Editing a minibinder against an anti-sigma factor antagonist

The binder covered a mostly helical surface of an anti-sigma factor antagonist from Oscillatoriales, where leucine, isoleucine, valine and methionine side chains lay among serines and a few charged residues. All structures and binding outcomes described here were computational estimates, and none was measured.

Target sequence: MYASITDRGLVTVIRPRGEINASNAAAFQDQLTDTVASASNSRVVVDMDQVESLDSSGLMALVSGHSLAVRQGCEFGVCSVSPSIRIIFEISQLDRVFKIYGSPADVTAAIA

Starting binder, 82 residues: SEEEEEEREYLLHLLAIALLANIQLYADGIVDEEFVEEAIEEIKELSEDYSYEELKEAIDAVDEGDDERAEIREEFLERLQQ

Folding the sequences together gives this model.
């Protein structure tokens, strides 16, 4: 289960799809951390538009990617977050940790 | 009611995930003690209608026994009991 990746030089967008759960979260985390490690001086944004569900393993993959980004000085954000996932971010204060954009267009506007 | 029970179980699950995320953020050095204190306080407020045993079972269900965070996990669980 790999996400599509778009690199525009300033922003790398990872677009996971389907369920992100215990069976595939390790692979998602590996792809996410590899992307962050390669994104020197750019931003990584996870576009959640095609994510059908996200369990604890998937959430922890996002946290791990963010932790690596902080260590490397790379910005890390998410976009297209469903209302149910946004509630999780708010309860855990992840909305104070991740940059959360409404859509991919909002990401592009922020860096233009 | 059945709807109320489903909502109760859903919130319990959310609280468990929220605690797990903060354990990890703290273990990774991303957030400081003050941040975690605020997160735990909000979890405590939202969890007043749950027993500690219910919370611990929910956390154990989402945290598959990561030994590297065990001491942080136990400290945060103690704070939830207070």
């Amino acid at each position: 289960m790999y996400a599509s990746i778009t690199d525009r030089g300033l922003v790398t967008v990872i677009r996971p799809r389907g369920e992100i759960n215990a069976s595939n979260a390790a692979a998602f985390q590996d792809q996410l951390t590899d992307t962050v490690a390669s994104a020197s001086n750019s931003r990584v944004v996870v576009d959640m538009d095609q994510v059908e569900s996200l369990d604890s393993s998937g959430l922890m993959a996002l946290v791990s990617g963010h932790s690596l980004a902080v260590r490397q000085g790379c910005e890390f954000g998410v976009c297209s977050v469903s209302p149910s996932i946004r509630i999780i971010f708010e309860i855990s204060q992840l909305d104070r940790v991740f940059k959360i954009y409404g859509s991919p267009a909002d990401v592009t506007a922020a860096i233009a | 009611s059945e709807e109320e029970e489903e909502e109760r179980e859903y919130l319990l699950h959310l609280l468990a995930i929220a605690l797990l995320a903060n354990i990890q953020l703290y273990a990774d050095g991303i957030v400081d003690e003050e941040f975690v204190e605020e997160a735990i306080e909000e979890i405590k407020e939202l969890s007043e209608d749950y027993s500690y045993e219910e919370l611990k079972e929910a956390i154990d269900a989402v945290d598959e026994g990561d030994d590297e965070r065990a001491e942080i996990r136990e400290e945060f669980l103690e704070r939830l009991q207070q």

Binder helix 1 supplied much of the starting interface. Its Leu14 and Ala18 lay against target Ile91, while its Ile17, Leu20, Gln24 and Leu25 covered target Ser56, Leu59, Met60, Val63 and Val97. Binder helix 2 ran past target Ile91, Gln93 and Arg96, and helix 3 touched target Ser56. A script chose the edits, and each candidate was built on and compared with the best design so far, called the template. The starting binder was the first template.

1. L25F was predicted to bind far worse. Binder Leu25, on helix 1, had rested against target Val63 and Val97, but with phenylalanine the complex could not be modelled reliably. A rigid ring may have suited the space between the valines poorly, though there were no trustworthy new contacts to confirm this.

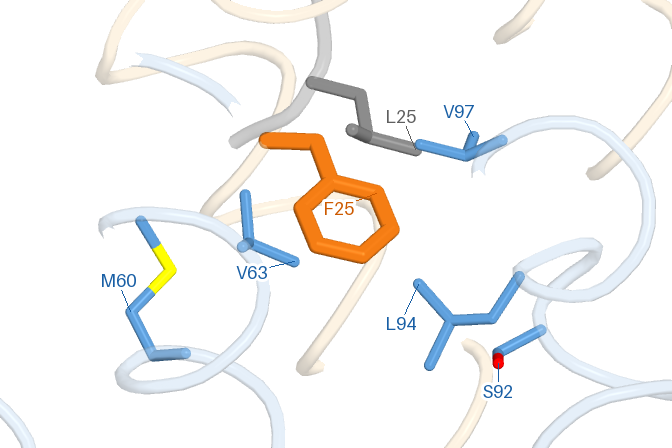
The L25F edit near target Val63, Leu94 and Val97, with the old side chain in gray, the new one in orange and target residues in blue. Here and below, any dashes link polar atoms that lie close in one sampled model; the text goes by what most predictions agree on, which may be fewer bonds.

2. L11A with A39I gave worse predicted binding. Binder position 11, on helix 1, made no consistent target contact in either form. On helix 2, Ile39 touched target Gln93 as alanine had, but binder Phe35 lost its backbone hydrogen bond to that glutamine, and binder Leu20 came off target Met60. Crowding by the branched side chain was plausible, although this pair alone could not assign the blame.

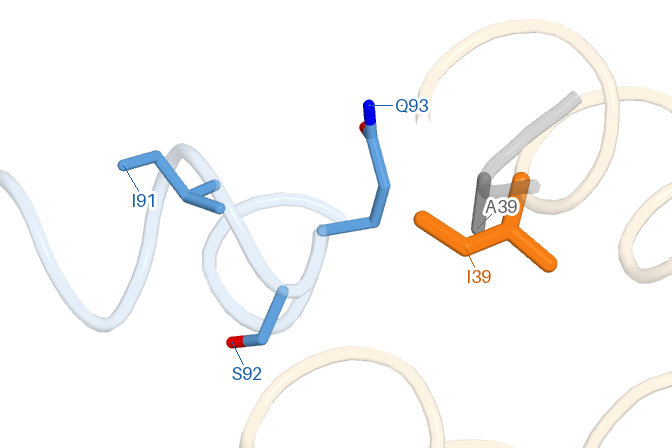
The A39I edit beside target Ile91, Ser92 and Gln93.

3. Q24R left predicted binding about the same. The arginine, on binder helix 1, preserved the glutamine's packing against target Met60 and Val63, presumably through its aliphatic stem, and added a hydrogen bond to target Ser64. Such bonds often do little more than replace bonds to water. The edit was not kept.

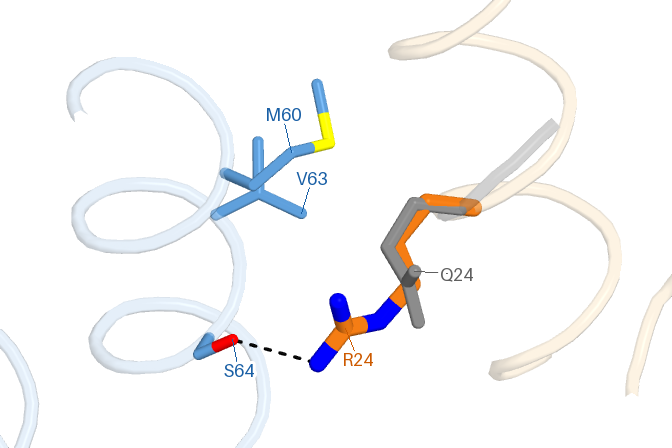
The Q24R edit with target Met60, Val63 and Ser64.

4. The candidate carrying L25M and A39V was predicted to bind much worse. Binder Met25 retained target Val63 and Val97 and also reached Leu94, and binder Gln24 gained a hydrogen bond to target Ser64. Binder Val39 still met target Gln93, but the backbone bond from binder Phe35 disappeared again. Methionine's flexibility, valine's branching or both could have outweighed the added contacts.

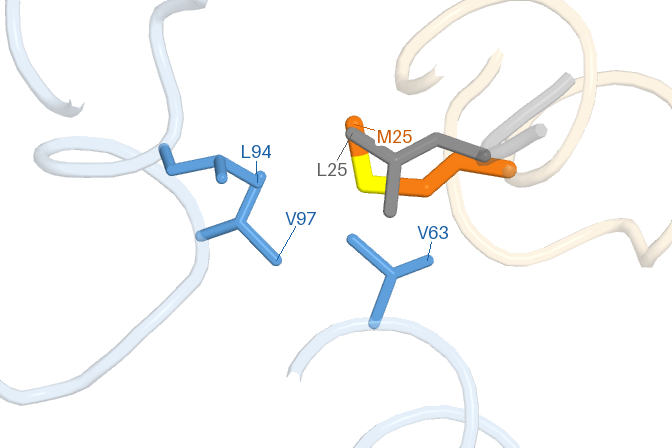
The L25M edit among target Val63, Leu94 and Val97.

5. With L25Y, the binder was predicted to bind worse. The tyrosine stayed on both target valines and reached target His66, packing against it and forming a hydrogen bond. The pose shifted, bringing binder Tyr10 onto target Leu54 and Ile88 but breaking the bond from binder Asn22 to the target Ser92 backbone. Binder Ala18 and Gln24 also lost some packing. A ring again seemed hard to accommodate, and the hydroxyl's new bond may explain why tyrosine cost less than phenylalanine.

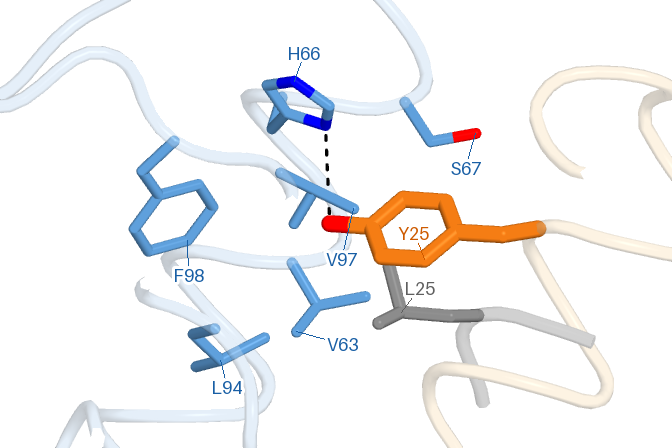
The L25Y edit with target Val63, His66, Val97 and their neighbors.

6. Predicted binding was worse after D28Y. Binder Asp28, at the end of helix 1, had nestled against target Ser67 and hydrogen-bonded to it, whereas the tyrosine found no lasting partner. Binder Leu20 also lost target Met60. The short carboxylate probably matched the serine hydroxyl in a way the long aromatic side chain could not.

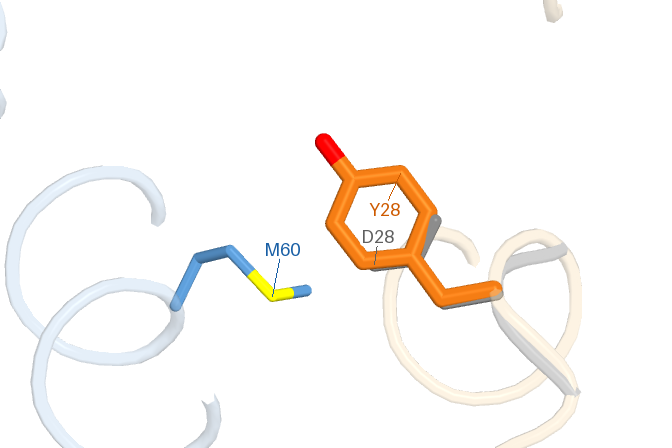
The D28Y edit, with the old binder laid onto the new pose and target Met60 drawn.

7. L20N and N22A together were predicted to bind far worse. In the template, these helix 1 residues had provided packing against target Met60 and a hydrogen bond to the target Ser92 backbone, respectively. The edits made a greasy side chain polar and removed a bonding amide, and the binder could no longer be placed with confidence. Their separate costs remained unknown.

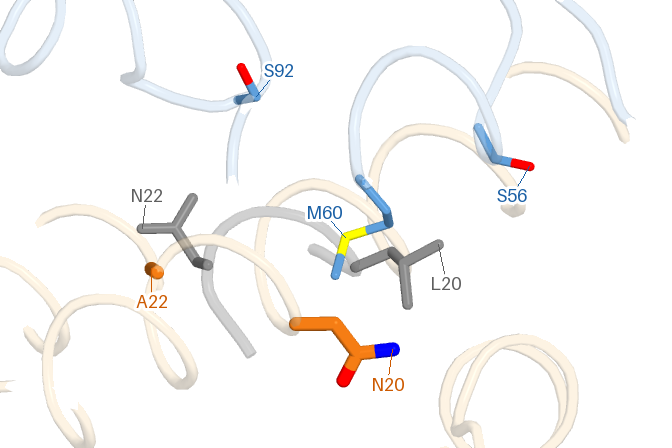
The L20N and N22A edits with target Ser56, Met60 and Ser92.

8. A39F made little difference to predicted binding. The ring on binder helix 2 touched target Ser92 as well as Gln93, and binder Glu42 gained a salt bridge to target Arg96. In exchange, binder Leu20 and Leu46 lost target Met60 and Ile91, respectively. Bulk as such appeared tolerable at position 39, but the template kept its alanine.

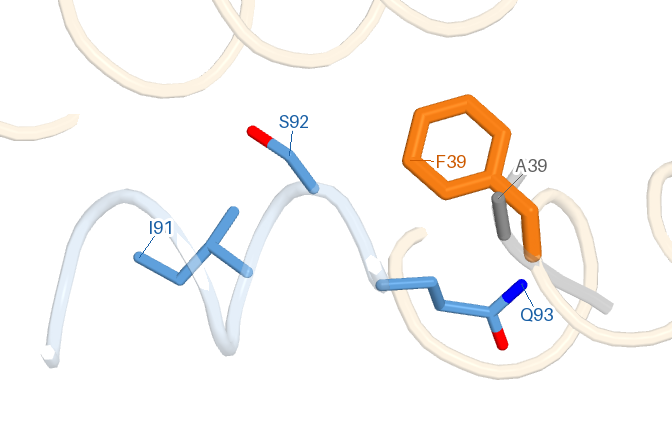
The A39F edit next to target Ile91, Ser92 and Gln93.

9. E38I made predicted binding far worse. Binder Glu38, on helix 2, had formed a salt bridge with target Arg96, and isoleucine could only lean against the arginine without balancing its charge. The binder also lost the Phe35 backbone bond and packing by Leu20 and Asp28. The charge pair probably helped to seat the wider interface.

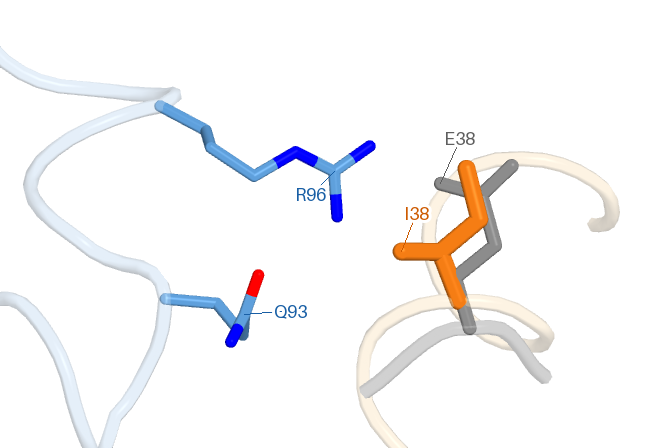
The E38I edit with target Gln93 and Arg96.

10. N22A combined with V31I was predicted to bind far worse. Binder Ala22 could not replace the asparagine's bond to the target Ser92 backbone, and binder Phe35 let go of target Gln93, although binder Glu42 picked up a contact there. In the binder loop, Val31 had only grazed target Val97, and Ile31 made no regular contact. The missing amide was the likelier cause, but N22A was never tried alone.

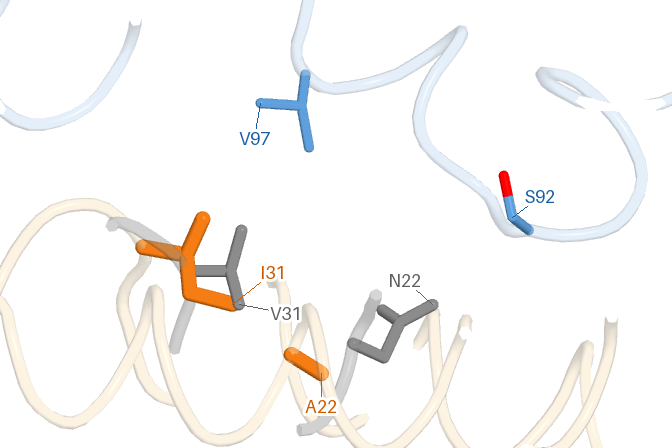
The N22A and V31I edits with target Ser92 and Val97.

11. A39I on its own was predicted to bind worse. Binder Ile39 remained against target Gln93, while the backbone bond from binder Phe35 was lost and binder Asp28 no longer packed against target Ser67. This edit was therefore enough to account for candidate 2. Since phenylalanine had been tolerated, branching close to the backbone looked more troublesome than size.

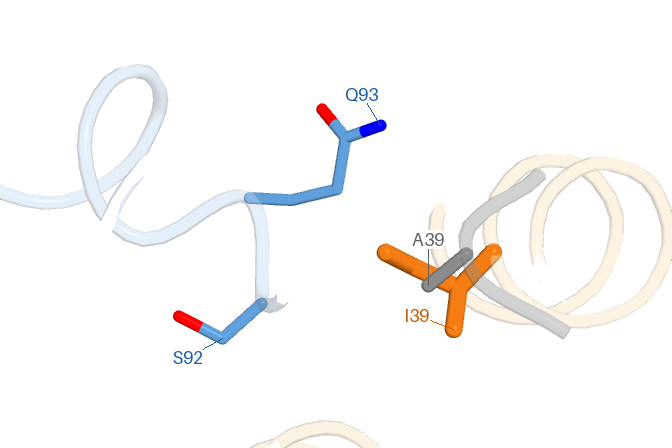
The A39I edit beside target Ser92 and Gln93.

12. I17M was predicted to bind better. On binder helix 1, Ile17 had touched target Ser56 and Leu59, and methionine kept both while extending to target Asp55 and Ile88. The longer, unbranched chain apparently bridged two target helices where isoleucine fell short. This candidate became the template, so Met17 was carried forward.

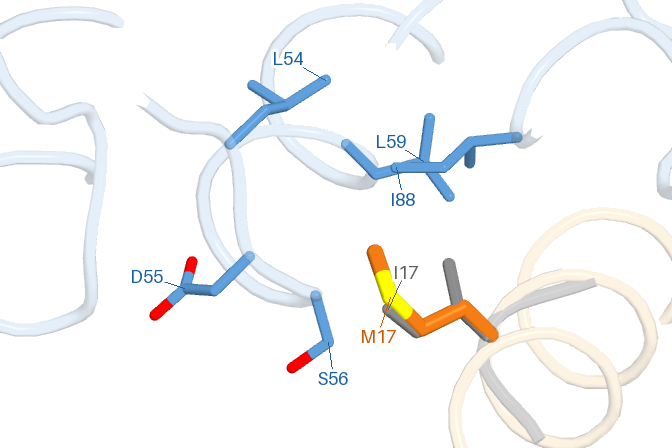
The I17M edit among target Asp55, Ser56, Leu59 and Ile88.

13. F35I was predicted to bind about as well as the new template. Binder Phe35, on helix 2, had covered target Gln93, Arg96 and Val97 and made the backbone bond to Gln93, whereas isoleucine merely brushed Val97. Binder Ala21 and Ile30 gained target Leu59 and Arg71, respectively, while several other contacts lapsed. The contacts did not readily explain so mild an outcome. Phe35 stayed.

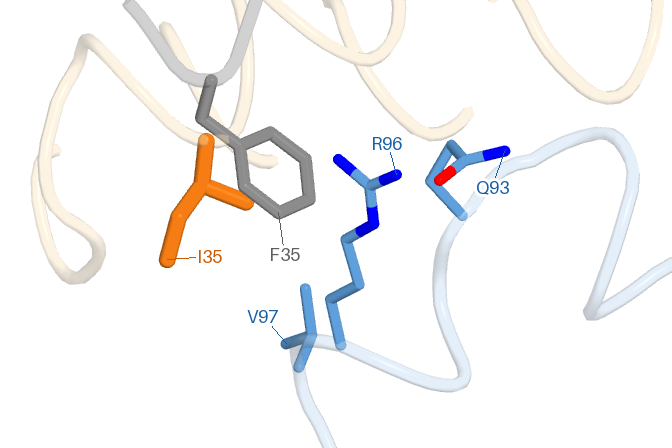
The F35I edit with target Gln93, Arg96 and Val97.

14. V62Y brought no real change in predicted binding. Binder Val62, on helix 3, had met target Ser56 through both packing and a backbone hydrogen bond. Tyrosine spread across target Ser56, Ser57 and Met60 but lacked that bond. The gain and loss may have cancelled, and the edit was dropped.

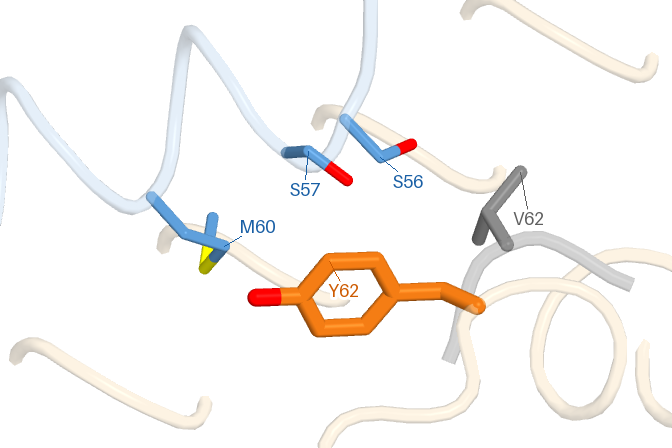
The V62Y edit near target Ser56, Ser57 and Met60.

15. Predicted binding held level with L20V. The smaller side chain on binder helix 1 still reached target Met60, and binder Leu25 added a contact with target Leu94. A modest hydrophobic group seemed sufficient here, and the template was unchanged.

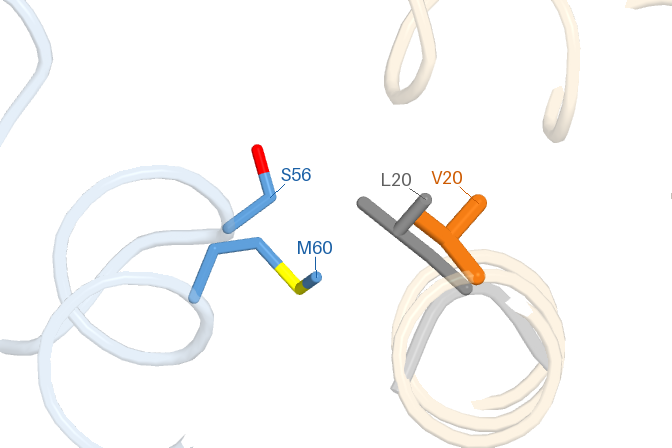
The L20V edit with target Ser56 and Met60.

16. L20M was predicted to bind much like the template. Binder Met20 added target Ser56 and Leu59 to the existing Met60 contact. Binder Met17 already covered both additions, which may be why the extra reach brought no benefit. Leucine was retained.

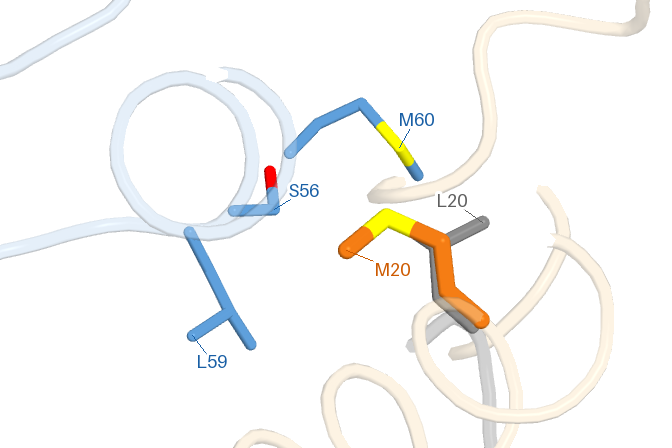
The L20M edit with target Ser56, Leu59 and Met60.

17. Pairing L20M with Y50F left predicted binding essentially unchanged. Binder Met20 touched target Ser56 in addition to Met60, while position 50, in a binder loop, had no persistent target contact with or without its hydroxyl. This supported the view that position 20 accepted several aliphatic shapes. Neither edit was kept.

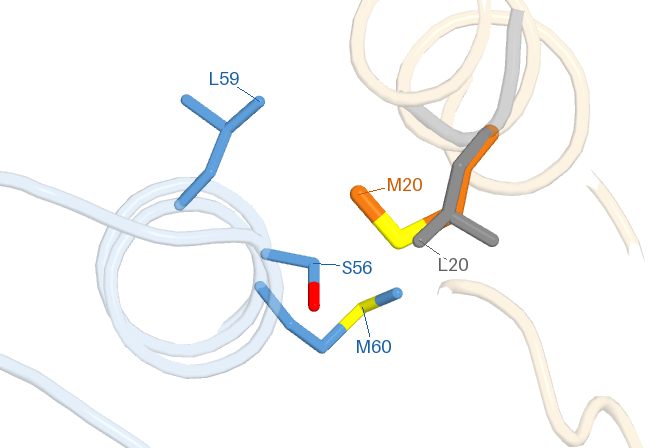
The L20M edit alongside target Ser56, Leu59 and Met60.

18. D28E with E42I came out about even in predicted binding. The longer binder Glu28 gave up target Ser67 for a salt bridge with target Arg71. On binder helix 2, Glu42 had only skimmed target Glu90, Ile91 and Gln93, and isoleucine settled against Gln93. One polar contact may simply have substituted for another, and the template stood.

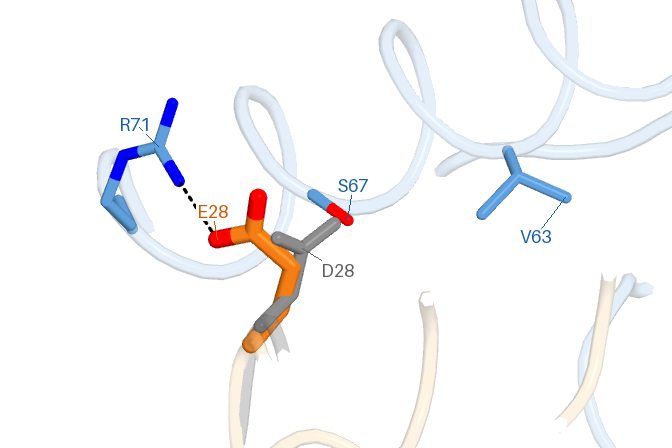
The D28E edit with target Val63, Ser67 and Arg71.

19. E42K with V62A was predicted to bind better. In place of glutamate's glancing contacts, binder Lys42 hydrogen-bonded to the target Glu90 backbone and lay against target Ile91. Binder Ala62 lost valine's packing but kept the backbone bond to target Ser56. Binder Leu25 also gained target Leu94, and binder Ala39 gained a backbone bond to target Gln93. Lysine plausibly suited the nearby acid better than glutamate had, but neither edit was isolated. Both were kept.

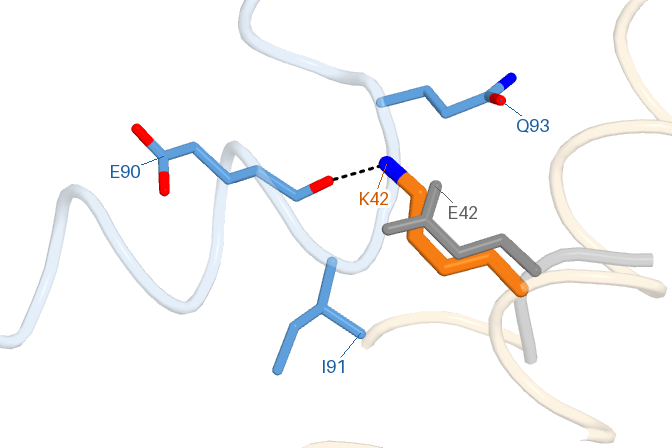
The E42K edit beside target Glu90, Ile91 and Gln93.

The best design was candidate 19, which carried I17M, E42K and V62A. It was predicted to bind far better than the starting binder, and its interface was modelled with confidence.

Final sequence: SEEEEEEREYLLHLLAMALLANIQLYADGIVDEEFVEEAIEKIKELSEDYSYEELKEAIDAADEGDDERAEIREEFLERLQQ

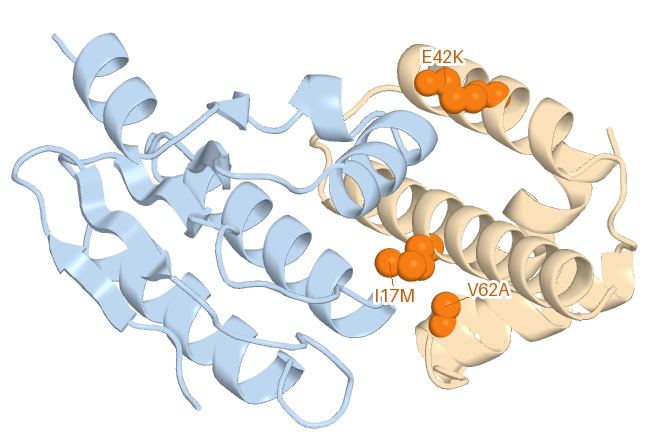
The whole final complex, with the target in pale blue, the binder in pale orange and the side chains changed by I17M, E42K and V62A as orange spheres.

Overall, the predictions favored an aliphatic face on binder helix 1, held in register by polar contacts. Position 17 did better with methionine, which spanned target Leu59 and Ile88, and position 25 did best with leucine against target Val63 and Val97. Binder position 20 accepted leucine, valine or methionine over target Met60. Binder Leu14, Ala18, Ile30 and Leu46 also supplied packing but were never varied.

Among polar contacts, the predictions favored binder Glu38 opposite target Arg96 and an acidic residue at binder position 28, near target Ser67 or Arg71. On the evidence of paired edits only, they also favored binder Asn22 bonded to the target Ser92 backbone, and binder Lys42 at the target Glu90 backbone together with a small residue at binder position 62. They argued against aromatic rings at binder positions 25 and 28, beta-branching at 39, and removing the polar groups at 22 and 38. Extra contacts alone were a poor guide, since those made by binder positions 20, 24 and 62 left predicted binding where it was.